Q: A tyrosine on a strand, beside a helical face rich in glutamates, marks this site on a NIPSNAP family containing protein from Pseudomonas. The binder is a nanobody.

Target sequence: MITCHVRYVIDPYQISAFESYSRQWIEVVTRMGGEHHGYFLPAEGANNIAYCLFSFPSLADYENYRRKAEQDPECVELITQATEQRFIVSYERSFLRPVLE

Starting nanobody: EVQVVESGGGLVQPGGSLRLSCAASGFTDIDSIYFMAWYRQAPGNQHERVAIIYRPGYIKYRDSVKGRFTISRDNAKNTGYLQMNSLKSEDTAVYYCATAVKLGLIYPILPMYWGQGTQVTVSS

The predicted pose of the binder on its target:
Amino acid sequence: MITCHVRYVIDPYQISAFESYSRQWIEVVTRMGGEHHGYFLPAEGANNIAYCLFSFPSLADYENYRRKAEQDPECVELITQATEQRFIVSYERSFLRPVLE
Amino acid sequence: EVQVVESGGGLVQPGGSLRLSCAASGFTDIDSIYFMAWYRQAPGNQHERVAIIYRPGYIKYRDSVKGRFTISRDNAKNTGYLQMNSLKSEDTAVYYCATAVKLGLIYPILPMYWGQGTQVTVSS
């Protein structure tokens, strides 16, 4: 089991666009064999930092998910929207060993 | 270095046709075009997207050009086209090609590269 953690710097004037993006990615990751643990948007504190967490059985499974996503019309639409609207300023991606019990 | 060059603009009468070309170059062998889009801007107006072609071939048009304009792509040449038929005076604008490129494994935000624009004028 490997967990992908993403820390986003987002445009605080476009939070609703990022939220819609997030809801759609939760569905996509799930149908592509991942376990999504959710997106976490600004509530108190910094107004422009968000997180997401999702897991795959291995890094090899994560790589296969990325290859499938490049051919998936819904994923391609999501990436295109993020690229055009620029609601994501930057991100950091980390792969972590989960401890759940 | 990725570069984008438009061509094919000009002066045409109402009801006429033009074909715009968008040539993209400067890719490495692990880079790929993610989408190619045409935008236009008339004087005093905002920049508007006219047509886009996405991976794996999904296409969207602005409502005002549906049925008149056709976007296409030749992957072997890294070239996109906008066939504009039944042109109207309101289609007069500078047309820009924009190309979003996946540089190796970079995503979910992709660099976009813009051409200089090509003028399309529709007048009697």
């Amino acid at each position: 089991m490997i967990t992908c953690h993403v820390r986003y710097v987002i445009d605080p004037y476009q939070i609703s666009a990022f939220e819609s993006y997030s809801r759609q990615w939760i569905e996509v990751v799930t149908r592509m064999g991942g376990e999504h643990h959710g997106y976490f948007l600004p509530a108190e504190g910094a107004n422009n930092i968000a997180y997401c967490l999702f897991s795959f059985p291995s890094l090899a499974d994560y790589e296969n998910y990325r290859r499938k996503a490049e051919q998936d019309p819904e994923c391609v639409e999501l990436i295109t929207q993020a690229t055009e609207q620029r609601f994501i300023v930057s991100y950091e991606r980390s792969f972590l060993r989960p401890v759940l019990e | 270095e990725v570069q984008v060059v438009e061509s094919g603009g000009g002066l045409v009468q109402p009801g006429g046709s033009l074909r715009l070309s968008c040539a993209a170059s400067g890719f490495t062998d692990i880079d790929s075009i993610y989408f190619m889009a045409w935008y236009r801007q008339a004087p005093g107006n905002q920049h508007e997207r006219v047509a886009i072609i996405y991976r794996p071939g999904y296409i969207k048009y602005r409502d005002s050009v549906k049925g008149r304009f056709t976007i296409s792509r030749d992957n072997a040449k890294n070239t996109g086209y906008l066939q504009m038929n039944s042109l109207k005076s309101e289609d007069t604008a500078v047309y820009y090609c924009a190309t979003a490129v996946k540089l190796g494994l970079i995503y979910p935000i992709l660099p976009m590269y813009w051409g200089q624009g090509t003028q399309v004028t529709v007048s009697s």

How do they meet?

A: The structures and outcomes here all come from comparing computed models, and none is measured. Numbering runs sequentially along each chain, with no antibody scheme. That tyrosine is target Y91, which the nanobody's CDR3 loop covers. CDR1 and CDR2 lie against target V76, I79, T80 and T83, while basic binder residues pair with target E70, E77 and E84.

Q: The first round is Y54K in the binder's CDR2, where the tyrosine rests on target V76. How would you characterise its predicted effect?

A: Unfavourable: modelled binding suffers. The variant has no reliable placement on the target, perhaps because a flexible, charged lysine covers valine poorly. The starting design remains the parent, the best so far.

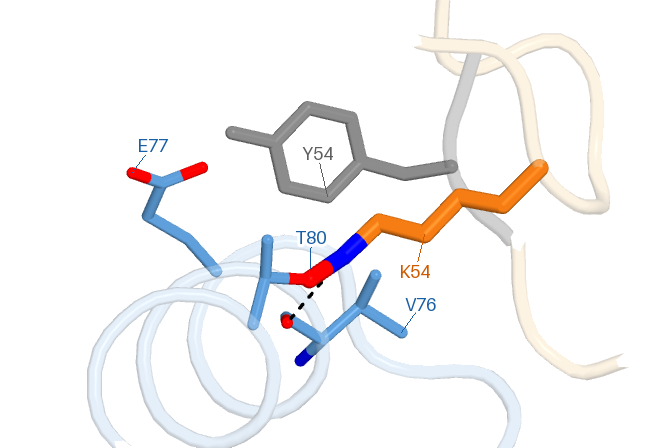
Y54K is shown near target V76, E77 and T80, with the old side chain gray, the new one orange and target residues blue. The close-ups each come from a single predicted structure, whose polar contacts are dashed; the discussion ignores those that don't recur across predictions.

Q: Binder P56, also in CDR2, only grazes target Q71. Does the P56G variant lose predicted affinity?

A: No, it is predicted to gain affinity, and it becomes the parent. Glycine also just brushes Q71, but binder Y54 gains a hydrogen bond to target T80, binder Y58 settles on target V76, and binder Y107 hydrogen-bonds to target R66. Removing proline's backbone constraint may let neighbouring residues seat better.

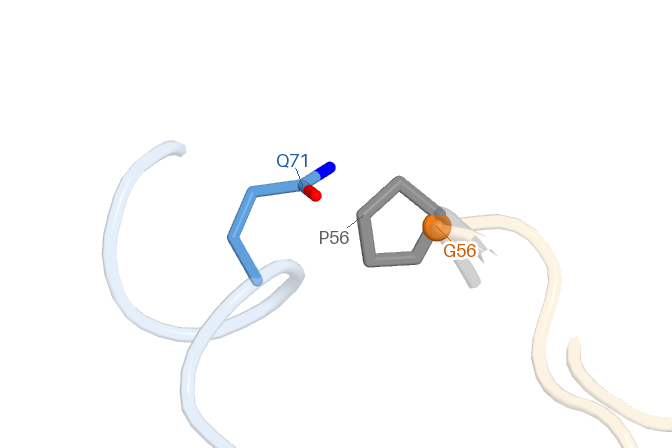
P56G is shown by target Q71, with the old binder laid onto the new pose.

Q: Binder Y58 in CDR2 lies against target P73, V76 and E77, and hydrogen-bonds to E77. Would Y58A be expected to give me a better binder?

A: No, a far worse one is predicted. No dependable pose emerges, plausibly because alanine supplies neither the ring's broad surface nor its hydroxyl.

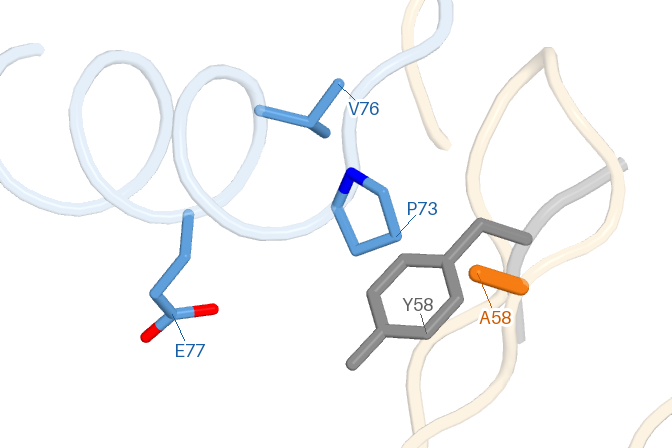
Y58A is shown with target P73, V76 and E77.

Q: What is the modelled effect of Y58H, which puts a different ring over those three target residues?

A: Unfavourable: predicted binding weakens. Histidine holds no consistent contact, although binder Y54 picks up a hydrogen bond to target E77. The smaller ring probably cannot span the patch as tyrosine does.

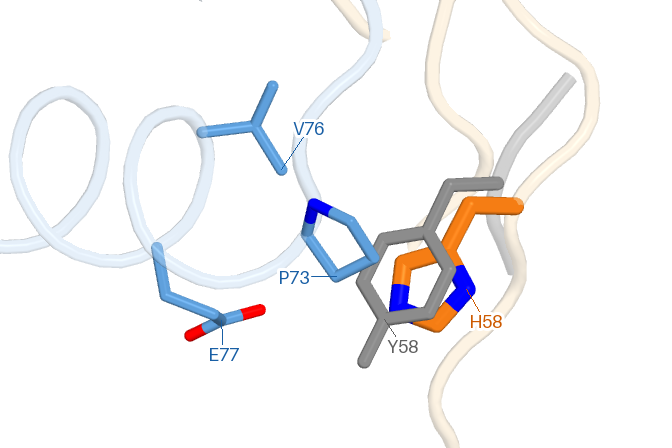
Y58H is shown with target P73, V76 and E77.

Q: Binder Y54 now touches target V76 and T80, with a hydrogen bond to T80. Does Y54M cost predicted affinity?

A: Yes, the computed loss is large, and the binding pose becomes uncertain. Methionine is hydrophobic, so this suggests the position needs something more, such as a flat ring with a polar tip.

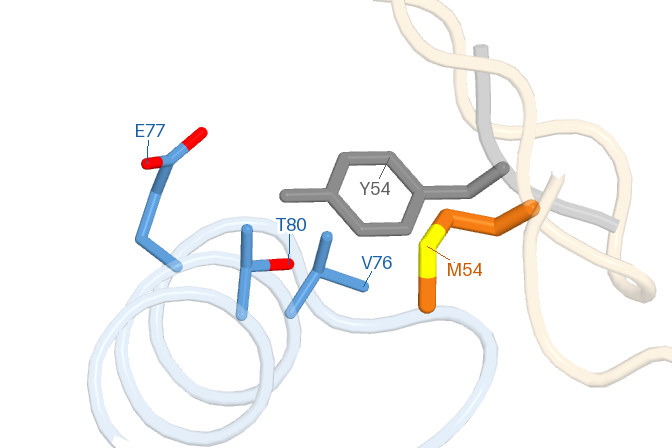
Y54M is shown with target V76, E77 and T80.

Q: Binder K60 in CDR2 forms a salt bridge with target E77. Should I expect a better binder from ordering K60R?

A: No, the prediction is a worse one. Arginine hardly meets E77, and CDR3 loses backbone hydrogen bonds from L105 to target R66 and from Y107 to target R93. The charge is unchanged, so the bulkier end group may fit poorly and shift the nanobody.

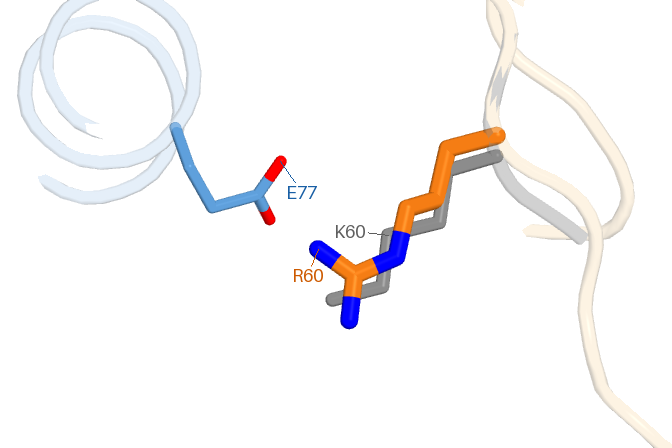
K60R is shown with target E77.

Q: Y58E replaces the binder tyrosine covering target P73, V76 and E77. What does it do to modelled binding?

A: It is very unfavourable: predicted binding suffers badly, and the complex has no trustworthy arrangement. Beyond losing the ring, it probably brings a negative charge too close to target E77.

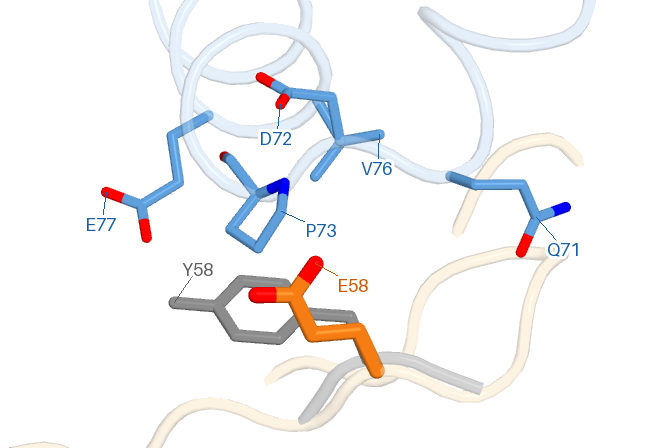
The Y58E variant is laid onto the earlier design's pose, beside target Q71, D72, P73, V76 and E77.

Q: In CDR1, binder Y34 leans on target I79. Is Y34R predicted to lose affinity?

A: Yes, much of the modelled affinity is lost. The variant cannot be placed with confidence, and the likely problem is a charged group facing a hydrophobic isoleucine.

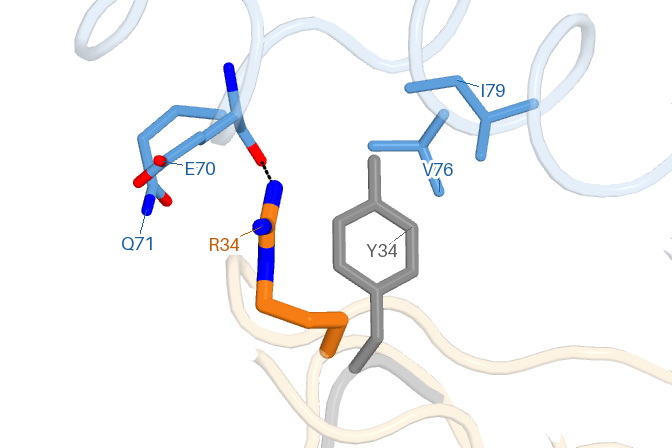
Y34R is shown with target E70, Q71, V76 and I79.

Q: Next door, binder F35 sits against target T80 and T83. Would F35Q be a better predicted binder than the parent?

A: No, it ranks far lower, with no convincing pose. Glutamine could in principle hydrogen-bond to threonine, but these threonines seem better served by a ring against their nonpolar surfaces.

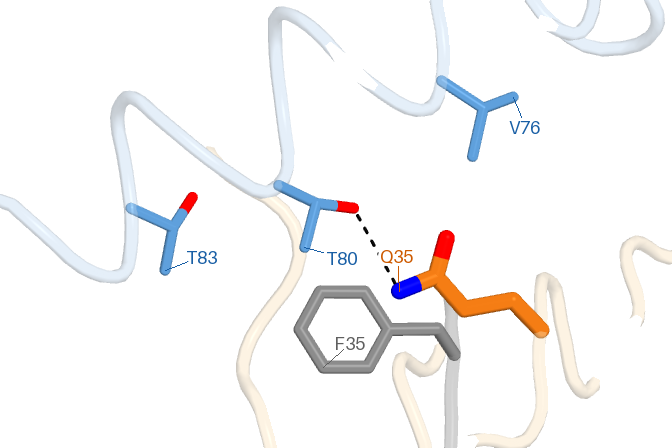
F35Q is shown with target V76, T80 and T83.

Q: Back at the binder tyrosine on target I79, how would you characterise Y34K?

A: Strongly unfavourable: computed binding falls sharply, and the pose is again unresolved. Both basic replacements fare badly, which suggests that attraction to the acidic surroundings cannot repay lost packing on I79.

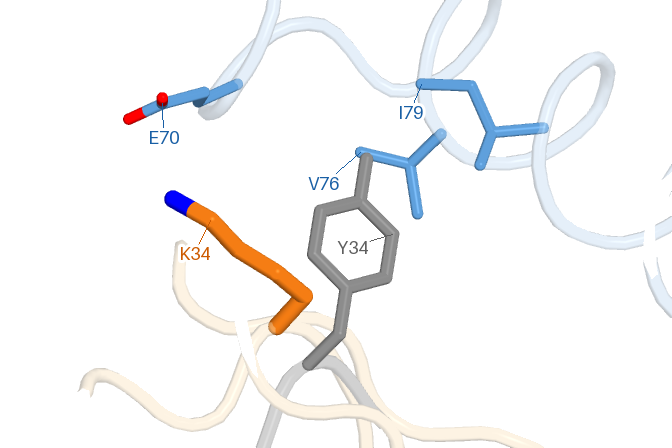
Y34K is shown with target E70, V76 and I79.

Q: Y58R swaps the binder tyrosine on target P73, V76 and E77 for a positive residue. Does predicted affinity drop?

A: Yes, it is predicted to drop steeply. Arginine keeps only the contact with P73 and forms no salt bridge with E77, while binder Y54 loses its hydrogen bond to target T80. Tyrosine's shape and hydroxyl appear to matter more here than complementary charge.

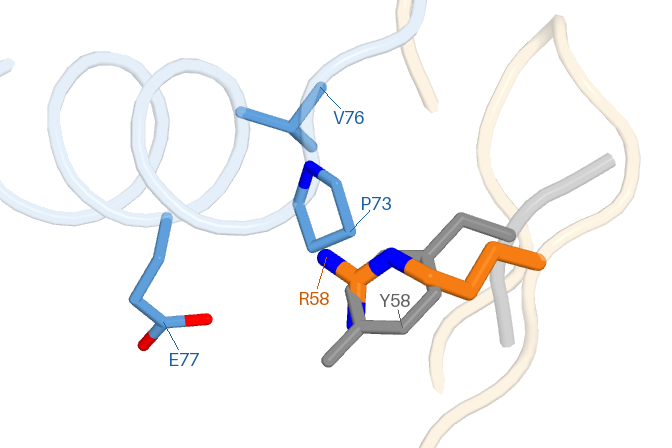
Y58R is shown with target P73, V76 and E77.

Q: In CDR3, binder L105 has a backbone hydrogen bond with target R66. Would ordering L105I improve on the parent, by prediction?

A: No, expect an equivalent binder, so leucine stays. Isoleucine makes no persistent target contact, and the contacts do not explain why losing that bond costs nothing evident.

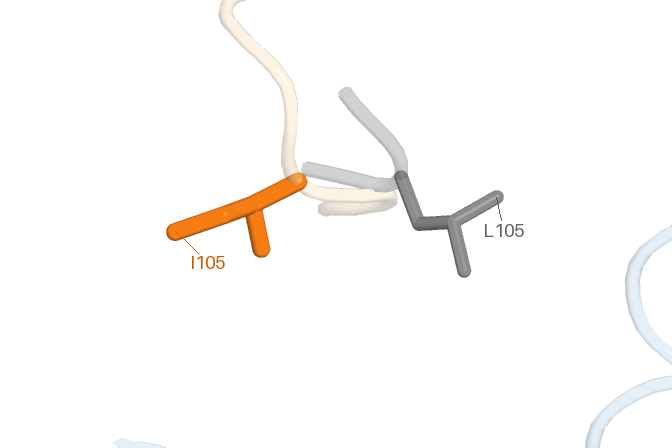
L105I is shown with no target residue close enough to draw.

Q: Y54F removes the hydroxyl from the binder tyrosine that touches target V76 and hydrogen-bonds to target T80. What is the computed effect?

A: Unfavourable: predicted binding declines. The ring stays on V76, but contact with T80 is gone. Taken with the lysine and methionine variants, this suggests that the ring holds the pose and the hydroxyl adds a useful bond.

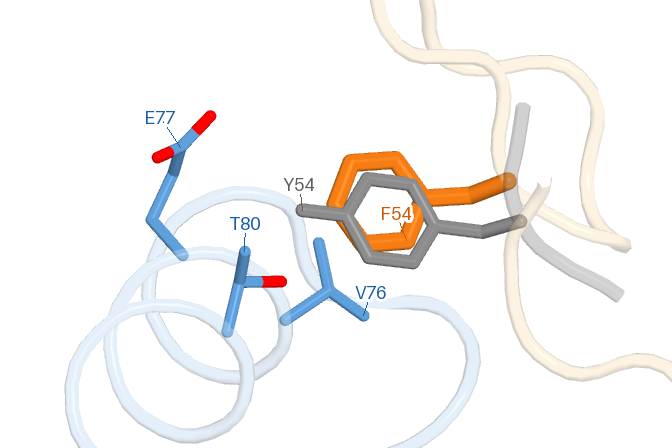
Y54F is shown with target V76, E77 and T80.

Q: Binder I106 in CDR3 presses against target Y91. Does I106G lose affinity in the model?

A: No, predicted affinity rises, and I106G joins P56G in the parent. Glycine makes a backbone hydrogen bond with Y91, while binder Y107 gives up its own, and binder Y34 gains contact with target E70. A more flexible loop may sit more comfortably along the target strand.

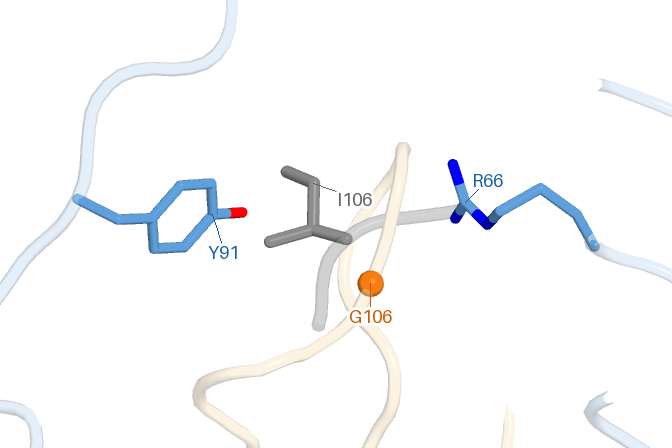
I106G is shown with target R66 and Y91.

Q: Further along CDR3, binder L110 rests on target I79. Should I expect L110Q to bind better?

A: No, it is predicted to bind far worse. Glutamine merely skims target T83. Target E77 also changes partners, losing its hydrogen bond with binder Y58 and its packing and salt bridge with binder K60, and pairing with binder R49 and Y54. Losing a hydrophobic anchor may let the whole interface slip.

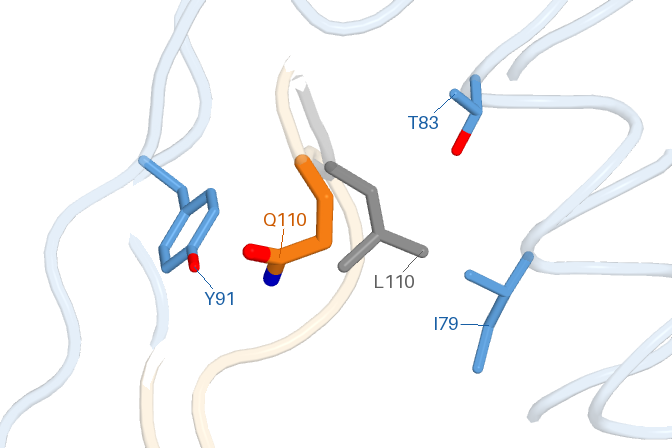
L110Q is shown with target I79, T83 and Y91.

Q: Binder K102 in CDR3 forms a salt bridge with target E70, close to the like charge of target R66. How does K102R affect predicted binding?

A: Neutral: modelled binding is about the same, and the parent keeps lysine. Arginine retains the bridge without the close approach to R66, and binder Y107 switches its hydrogen bond from R66 to E70. Either positive side chain seems to serve.

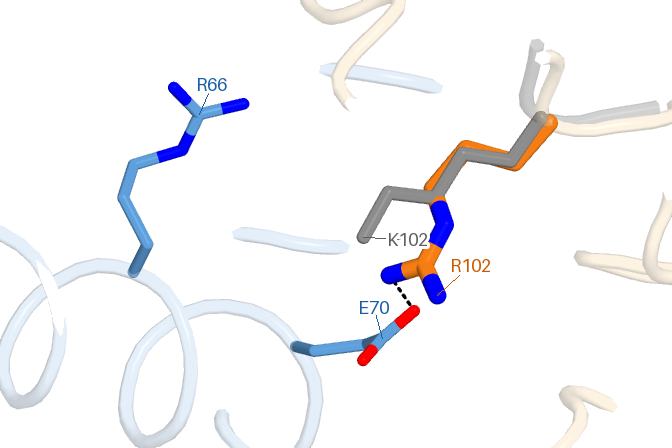
K102R is shown with target R66 and E70.

Q: Binder P108 in CDR3 lies against target I88 and Y91. Is P108S computed to lose affinity?

A: No, it gains predicted affinity and is carried forward. Serine leaves I88, stays on Y91 and hydrogen-bonds to target R93. Binder L105 reaches target E63, and binder G106 gains a backbone hydrogen bond with R93. Binder Y107 trades its hydrogen bond with target R66 for a backbone one, while binder I109 loses touch with target S90. The new hydroxyl and the freer backbone may both contribute.

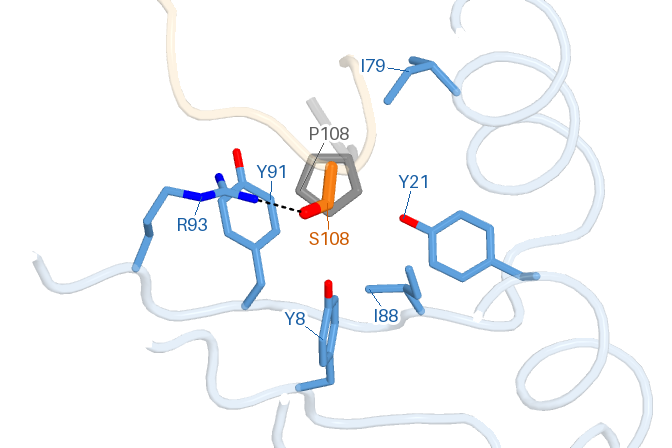
P108S is shown with target Y8, Y21, I79, I88, Y91 and R93.

Q: Which design ranks highest across the rounds?

A: The one with the mutations P56G, I106G and P108S. It ranks far above the start and has a confidently predicted interface, though whether it really binds is unknown.

Its sequence: EVQVVESGGGLVQPGGSLRLSCAASGFTDIDSIYFMAWYRQAPGNQHERVAIIYRGGYIKYRDSVKGRFTISRDNAKNTGYLQMNSLKSEDTAVYYCATAVKLGLGYSILPMYWGQGTQVTVSS

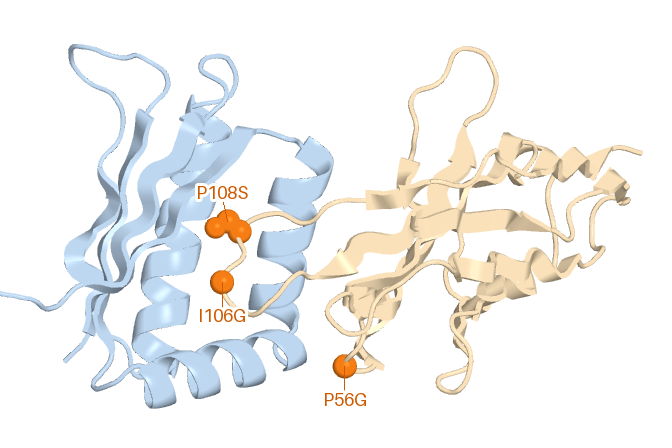
The whole final complex is shown with the target pale blue, the binder pale orange and the side chains that differ from the start as orange spheres.

Q: What does this target want from a binder?

A: The predictions favor aromatic and hydrophobic cover over the helix running from target P73 to T83. Binder Y34, F35, Y54, Y58 and L110 carry that surface, with Y54 and Y58 also hydrogen-bonding to target T80 and E77.

Around it, they favor positive residues facing the glutamates: lysine at binder position 60 for target E77, and lysine or arginine at 102 for target E70. Binder R49 and R55 add salt bridges, and binder Y107 and I109 add packing, though no mutation tests them.

In the binder's loops, the predictions prefer small residues at particular spots: glycine at 56 and 106, and serine at 108, within reach of target R93. They argue against shrinking the contact rings, dropping the hydroxyl of binder Y54, or replacing the packing residues with charged or polar side chains, even where a nearby glutamate makes a positive charge look attractive.